Client: The target is a bacterial protein-tyrosine-phosphatase, with this sequence: MSEATYKILFVCMGNICRSPTAEAVFFKRLTEQNLLHKVQVDSAGTHNFHPDSPPDERSQKHALKRGYELAHLRARPVVDSDFDSFDLLLTMDWDNRALLEERCPAQHQHKIRGLAEFLQTTQAAVIPDPYYGGDQGFENVLDLIEEASEGLVKFVMHQVQR

The starting minibinder is: QFDKADFARDFRELAARQGGNLDGEKVSEIRRSLLAESGISVVEAYRDPEYVKFIEEIREEYRP

Structure prediction before any mutation:
Amino acid sequence: MSEATYKILFVCMGNICRSPTAEAVFFKRLTEQNLLHKVQVDSAGTHNFHPDSPPDERSQKHALKRGYELAHLRARPVVDSDFDSFDLLLTMDWDNRALLEERCPAQHQHKIRGLAEFLQTTQAAVIPDPYYGGDQGFENVLDLIEEASEGLVKFVMHQVQR
Amino acid sequence: QFDKADFARDFRELAARQGGNLDGEKVSEIRRSLLAESGISVVEAYRDPEYVKFIEEIREEYRP
């Protein structure tokens, strides 16, 4: 079995809503595709607003209804070594992207992309902050993340080739 | 220059024009519009702790 891995970091602002949800959803897709030995995932925030905090309880509630467990995940900020260690850094929105690009070394800039780039059919440019939309906001974000994860699995399978 | 009180006032004015149907995409649009009008980049804004306080004030005020 190969020990080389492809490493993906999901990034939002605080690492308590969107990015841990994306980590858990994609982890489940990797499990279903038997890719956990080839692909590693993590999540982080552009800011250290919630050090070592579990995900937002509303994110946990909505994700759990779909079979995704988030409660064990803990918030952390992006650190400079992440740009070297990860092969792909996936941002949720324009603010996340601008903030990462500001601190990313030139040789690693190509690693920064939007998670929404992997959407299959839905025409959305970002994964929006679910905070303001109530329960429906959290459901909409899960729909987007699930769809983007399907495209991301296809992309990653090409990167890691059996 | 970032002024928290001015941004909060302007945010509330623009949010009211949305007819009470505020979501994360609309909030992001309003914030970007205010920064652009003031000549402040996202990176510059997040370096100012008062901008973070502005964001938290808006989140609490428009808590669904």
């Amino acid at each position: 079995m190969s020990e080389a891995t492809y490493k993906i970091l999901f990034v939002c602002m605080g690492n308590i809503c969107r990015s841990p949800t994306a980590e858990a959803v994609f982890f489940k897709r990797l499990t279903e595709q038997n890719l956990l030995h080839k692909v590693q995932v993590d999540s982080a925030g552009t800011h250290n607003f919630h050090p070592d905090s579990p995900p937002d309880e509303r994110s946990q509630k909505h994700a759990l209804k779909r079979g995704y467990e988030l409660a064990h995940l803990r918030a952390r900020p992006v650190v400079d070594s992440d740009f070297d260690s990860f092969d792909l850094l996936l941002t949720m929105d324009w603010d996340n992207r601008a903030l990462l690009e500001e601190r990313c070394p030139a040789q690693h800039q190509h690693k920064i992309r939007g998670l929404a780039e992997f959407l299959q059919t839905t025409q959305a440019a970002v994964i929006p902050d679910p905070y303001y939309g109530g329960d429906q906001g959290f459901e909409n974000v899960l729909d987007l993340i699930e769809e983007a994860s399907e495209g991301l699995v296809k992309f990653v399978m090409h990167q890691v080739q059996r | 220059q970032f002024d928290k009180a001015d941004f909060a006032r302007d945010f509330r004015e623009l949010a009211a024009r949305q007819g009470g149907n505020l979501d994360g995409e609309k909030v992001s649009e309003i914030r970007r519009s205010l920064l652009a009008e003031s000549g402040i980049s996202v990176v510059e804004a997040y370096r100012d702790p008062e901008y973070v306080k502005f964001i938290e004030e808006i989140r609490e005020e428009y808590r669904p």

Consultant: Every structure and outcome here is computed, and none is measured.

Client: In round one, would the binder mutations A8L+V52M tighten or loosen the grip on the target?

Consultant: Tighten it, by prediction, so the pair becomes the running best. Binder position 52, in helix 4, rests against the target's F49 as either valine or methionine, and the longer, flexible methionine may fit that ring better. Position 8, in helix 1, has no lasting target contact either way, though leucine could help the binder's own packing. Neither mutation can take sole credit.

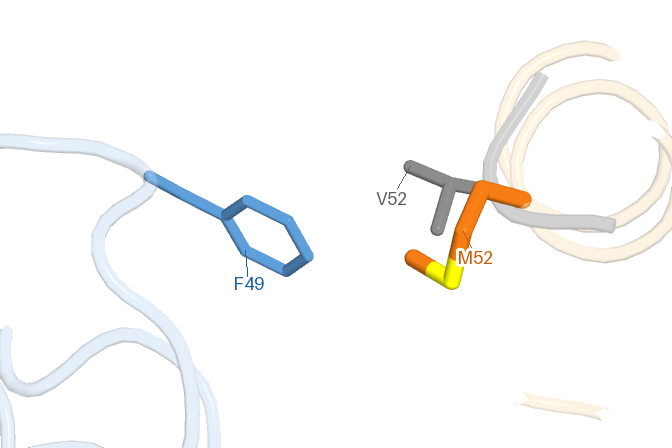
V52M beside the target's F49, with the old side chain gray, the new one orange and the target blue. These views use one predicted model apiece and draw its polar contacts as dashes; the text follows the consensus of the predictions, so the two can differ.

Client: Is adding A5P+E56Q a neutral change as far as binding goes?

Consultant: Yes, it's predicted to be neutral, and the running best stays. Binder positions 5, in helix 1, and 56, in helix 4, make no consistent contact with the target before or after. Proline can disrupt a helix, but is perhaps tolerated this near the start of the chain.

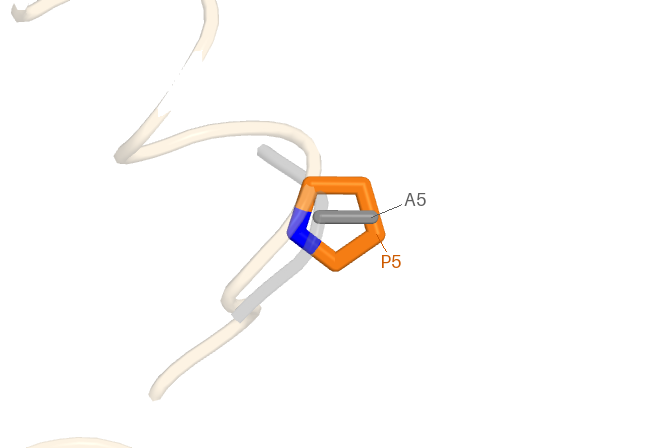
A5P, with no target residue near enough to draw.

Client: Can you tell me whether N21E improves or worsens binding to the target?

Consultant: Neither; it looks neutral in the predictions and isn't kept. This binder loop residue doesn't engage the target as asparagine or glutamate, so the added negative charge has no evident partner there.

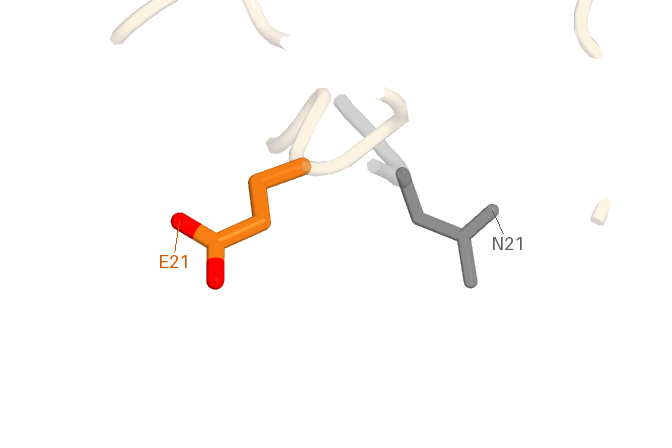
N21E, with the old binder laid onto the new pose and no target residue within drawing range.

Client: Would E25L tighten or loosen the grip?

Consultant: Tighten it, as modelled, and it joins A8L+V52M in the running best. The binder's E25, in helix 2, only grazes the target's P128, while leucine grazes both V126 and P128. Further along that helix, the binder's S28 and E29 now settle against the target's W94. Replacing a charge beside two nonpolar residues plausibly lets the helix sit more snugly, so part of the benefit may be indirect.

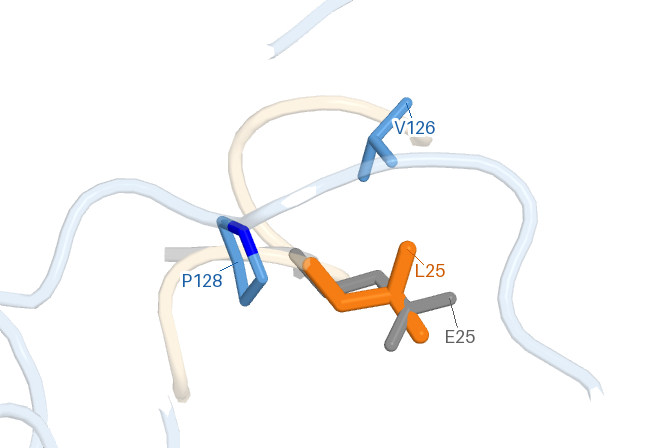
E25L near the target's V126 and P128.

Client: Is V42I neutral as far as binding goes?

Consultant: Yes, the computed binding is about the same, so valine stays. The binder's V42, in helix 3, lies against the target's D95 and A98. Isoleucine keeps both and also reaches the target's W94. Both side chains are branched and nonpolar, and valine apparently fills the site well enough that another contact adds little.

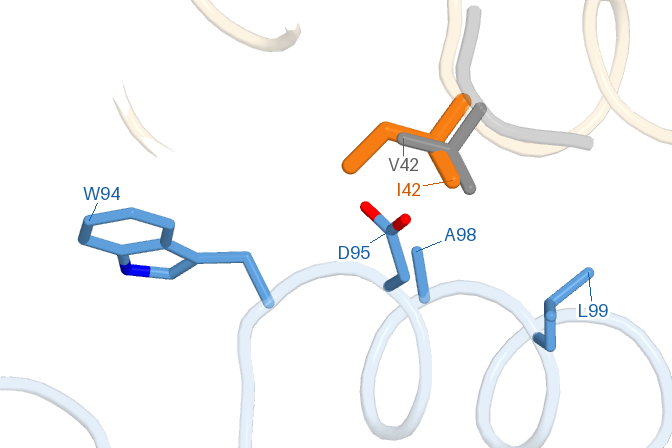
V42I among the target's W94, D95, A98 and L99.

Client: Does K26H improve or worsen binding?

Consultant: It worsens predicted binding greatly and is dropped. Neither lysine nor histidine at this position in the binder's helix 2 holds a steady contact with the target, so the contacts don't explain the loss.

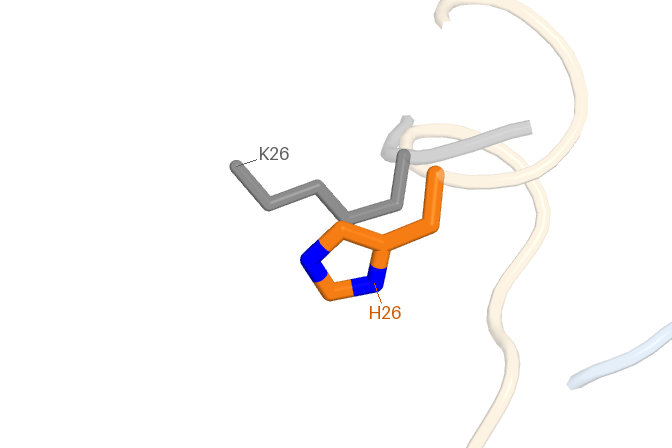
K26H, with no target residue close enough to show.

Client: Would D23W+P64I tighten or loosen the hold on the target?

Consultant: Loosen it sharply, the predictions say, so the running best stands. Both are binder loop residues: D23 brushes the target's Y132, and P64 nestles against its Y131, Y132 and G134. The variant can't be placed reliably, so its contacts are unknown. Proline's ring often sits well against aromatic rings, and losing it could matter, but so could the bulk of the new tryptophan.

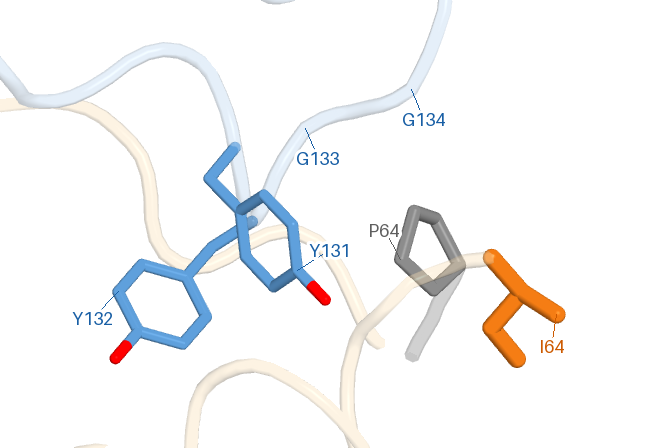
P64I beside the target's Y131, Y132, G133 and G134.

Client: Is V27F+R59K a neutral change?

Consultant: No, it's predicted to be highly detrimental and isn't carried forward. The binder's V27, in helix 2, leans on the target's Y132. Its R59, in helix 4, forms a salt bridge with the target's D129, makes a backbone hydrogen bond to Y131, and lies against Y131 and Y132. No trustworthy pose emerges for the variant. Lysine keeps the charge but lacks arginine's flat, hydrogen-bonding head, while phenylalanine may crowd valine's place. Either could be responsible.

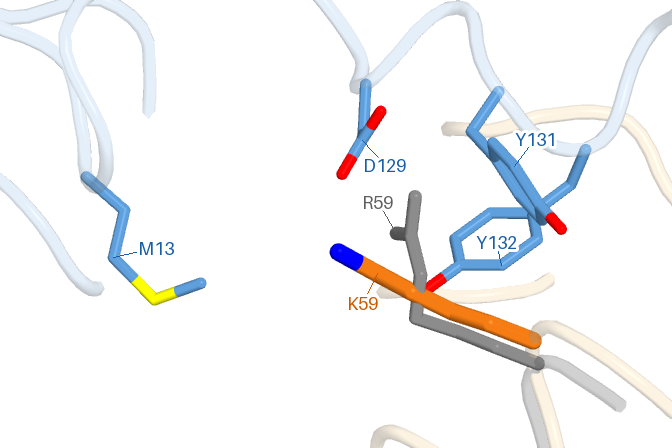
R59K with the target's M13, D129, Y131 and Y132.

Client: Can you tell me whether R59W+R63Y improves or worsens binding?

Consultant: It worsens modelled binding by a wide margin, and is set aside. The binder's R63, in a loop, only skims the target's Y131, whereas R59 has that network around the target's D129. The variant's placement is uncertain, but tryptophan cannot form a salt bridge. Together with the previous round, this suggests that arginine matters at 59, although neither round changes it alone.

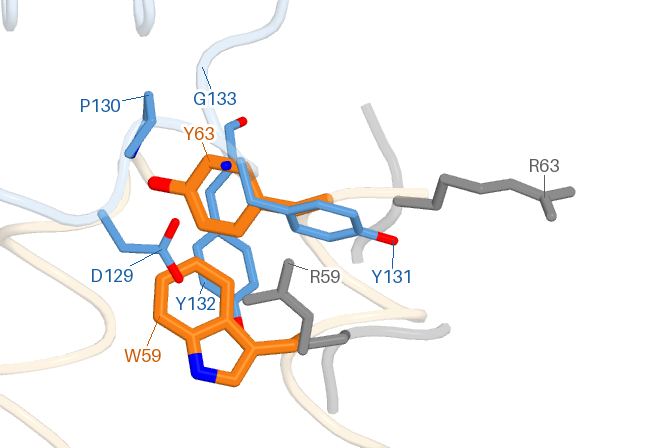
R59W+R63Y laid onto the earlier design's pose, beside the target's D129, P130, Y131, Y132 and G133.

Client: Would V42A tighten or loosen the grip?

Consultant: It's expected to loosen it, so valine remains. Where the binder's valine sits firmly against the target's D95 and A98, alanine hardly reaches them. Since isoleucine is neutral here, the likely lesson is that this site needs roughly valine's nonpolar bulk, with no reward for a little more.

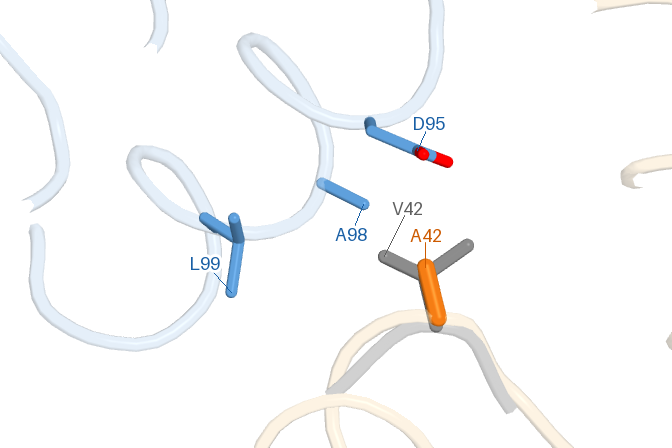
V42A facing the target's D95, A98 and L99.

Client: Is D23W+L25M neutral for binding?

Consultant: No, the computed effect is strongly detrimental, and neither mutation is kept. In the binder's loop, W23 trades aspartate's light touch on the target's Y132 for packing against G133, G137 and N140. The binder's M25 grazes the target's V126 and P128 much as leucine does. However, the binder's S28 and E29 come off the target's W94, and its R63, now against the target's Y131, approaches the like-charged target residue R58. The binder may be shifting in a way that costs more than the new contacts repay. D23W appears in two poor variants, but always with another mutation.

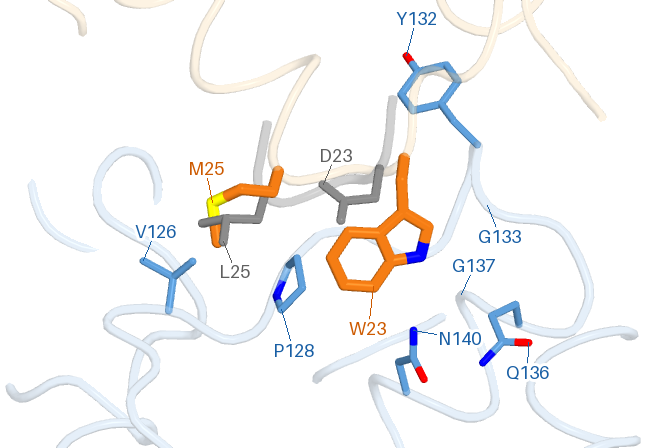
D23W+L25M with target residues including V126, P128, Y132, G133, G137 and N140.

Client: Does S28V+R47T improve or worsen binding to the target?

Consultant: It worsens it severely in the predictions, leaving the running best unchanged. Binder position 28, in helix 2, meets the target's W94 as either serine or valine. In helix 3, the binder's R47 forms a salt bridge with the target's E102, while the short, uncharged threonine holds no target contact. The lost bridge is the visible suspect, though valine's poorer fit to helices than many nonpolar residues, or its shape beside the ring, could contribute.

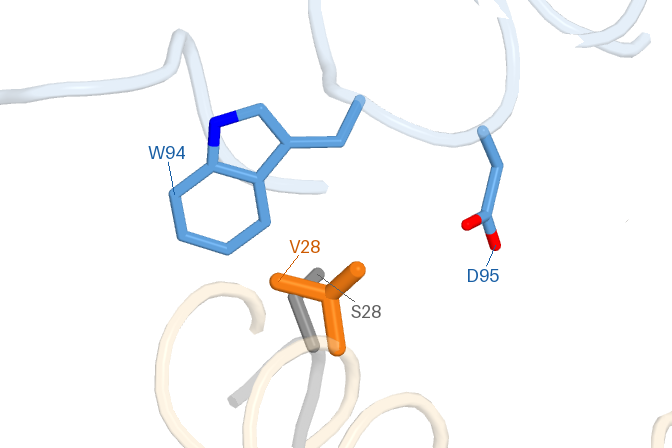
S28V next to the target's W94 and D95.

Client: Would R31E+V42N tighten or loosen the grip?

Consultant: Loosen it a great deal, by prediction, so the pair is discarded. In the running best, the binder's R31, in helix 2, forms a salt bridge with the target's D95, and V42 sits against that same aspartate and A98. The variant has no dependable pose. Glutamate would probably repel the aspartate, and asparagine puts a polar group where valine and isoleucine serve well. Their shares of the loss can't be separated.

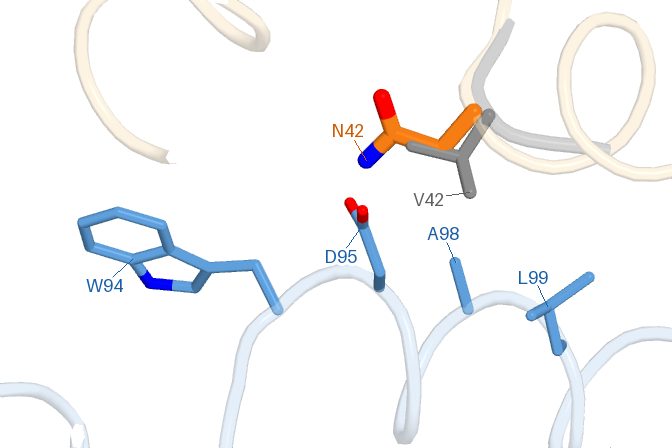
V42N laid onto the earlier design's pose, among the target's W94, D95, A98 and L99.

Client: Is Y46N a neutral change as far as binding goes?

Consultant: No, it's modelled as very detrimental, and tyrosine stays. The binder's Y46, in helix 3, fits against the target's M13, H47, D95 and L99 and hydrogen-bonds to D95. With asparagine, the binder can't be positioned with confidence. This mutation comes alone, so the loss traces to position 46. A small amide presumably cannot replace both the ring's broad surface and the hydroxyl's reach.

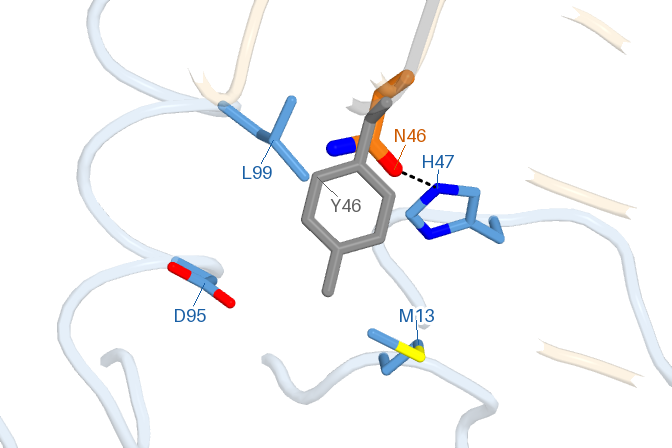
Y46N with the target's M13, H47, D95 and L99.

Client: Can you tell me whether Q18V improves or worsens binding?

Consultant: Neither; the prediction looks neutral, and glutamine is retained. This position in the binder's helix 1 has no stable contact with the target in either form, so valine's nonpolar surface seems to find nothing there to cover.

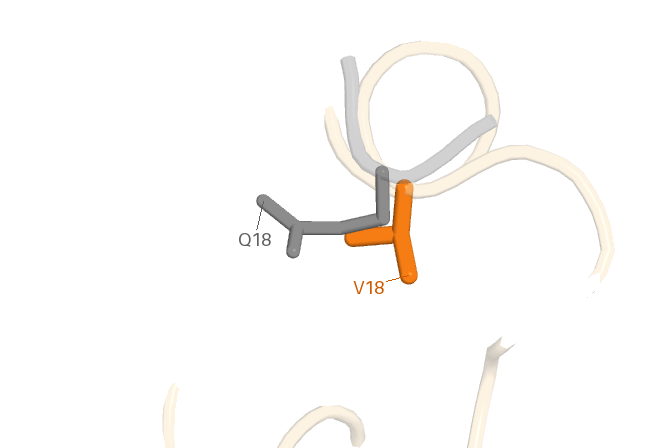
Q18V, with no target residue near enough to appear.

Client: Would D6A tighten or loosen the hold?

Consultant: Neither, likely, going by the predictions, so it isn't adopted. Binder position 6 is also in helix 1 and doesn't engage the target before or after. Alanine generally suits helices, but that brings no evident advantage here.

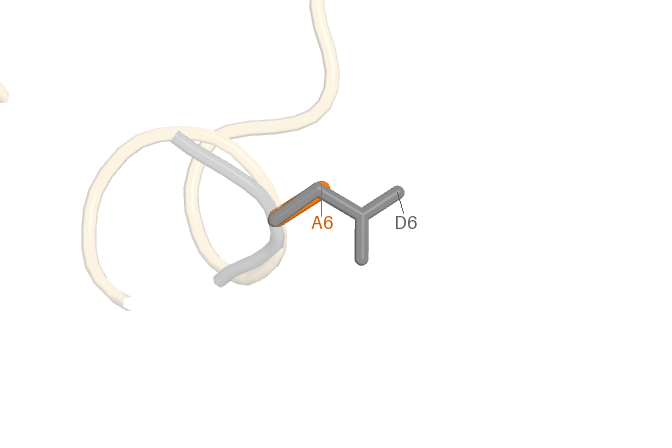
D6A, with no target residue within drawing range.

Client: Is R32Y neutral for binding?

Consultant: No, a large loss is predicted, and arginine stays. Binder position 32, in helix 2, lies against the target's W94 with either side chain, so the contacts alone don't account for it. One possibility is that arginine's positive charge attracts the face of the tryptophan ring, a cation–pi interaction that tyrosine cannot supply.

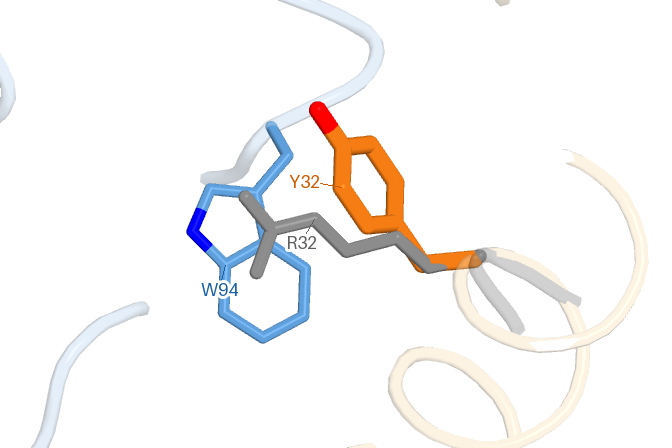
R32Y beside the target's W94.

Client: Does R47Y+I58W improve or worsen binding?

Consultant: It makes computed binding far worse and isn't kept. The binder's R47 pairs with the target's E102, while its I58, in helix 4, just brushes the target's Y132. Where the variant would sit is unclear. Tyrosine, like threonine earlier, removes the positive charge at 47, which fits a role for that salt bridge, but the bulky tryptophan could also disturb the packing.

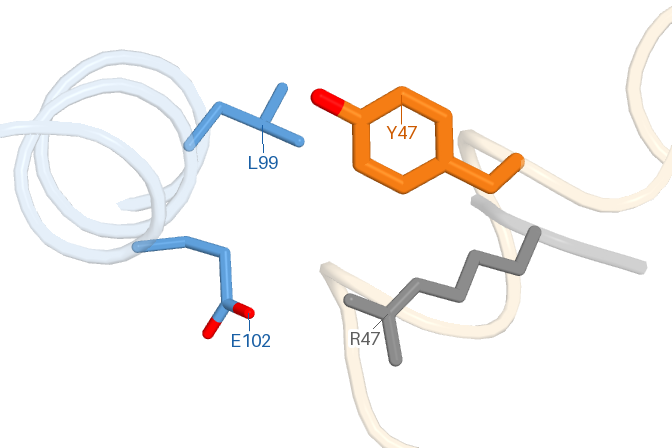
R47Y near the target's L99 and E102.

Client: Which design comes out best overall?

Consultant: The one carrying A8L+V52M+E25L, which is predicted to bind far better than the start and has a confidently modelled interface. Its sequence is: QFDKADFLRDFRELAARQGGNLDGLKVSEIRRSLLAESGISVVEAYRDPEYMKFIEEIREEYRP

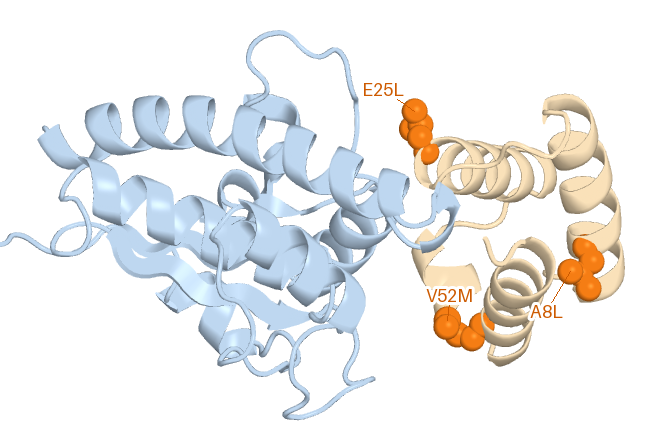
The whole final complex, with the target pale blue, the binder pale orange and the side chains that differ from the start as orange spheres.

Client: What does this target want from a binder?

Consultant: The predictions favor packing around its aromatic residues, with arginines facing its acidic ones. In the binder's helix 3, they favor tyrosine at 46 against the target's M13, H47, D95 and L99, and valine or isoleucine at 42. In helix 2, they favor arginine at 32 against the target's W94, and leucine over glutamate at 25, near the target's V126 and P128. Single mutations support each of these.

The favored design also pairs the binder's R31, R47 and R59 with the target's D95, E102 and D129 respectively, sets the binder's V27 and P64 against the target's Y132, and puts methionine at 52 against the target's F49, with leucine at 8 away from the interface. That evidence comes from paired mutations, so it is less certain. The binder's E29, V43 and Y62 also make contact but are untested.

The predictions argue against shrinking binder positions 42 or 46, removing or reversing the charges that form salt bridges, and replacing K26 with histidine, though that loss is unexplained. Every variant that introduces phenylalanine, tyrosine or tryptophan fares far worse, even when it gains contacts, while the mutations at binder positions 5, 6, 18, 21 and 56 leave predicted binding about where it is.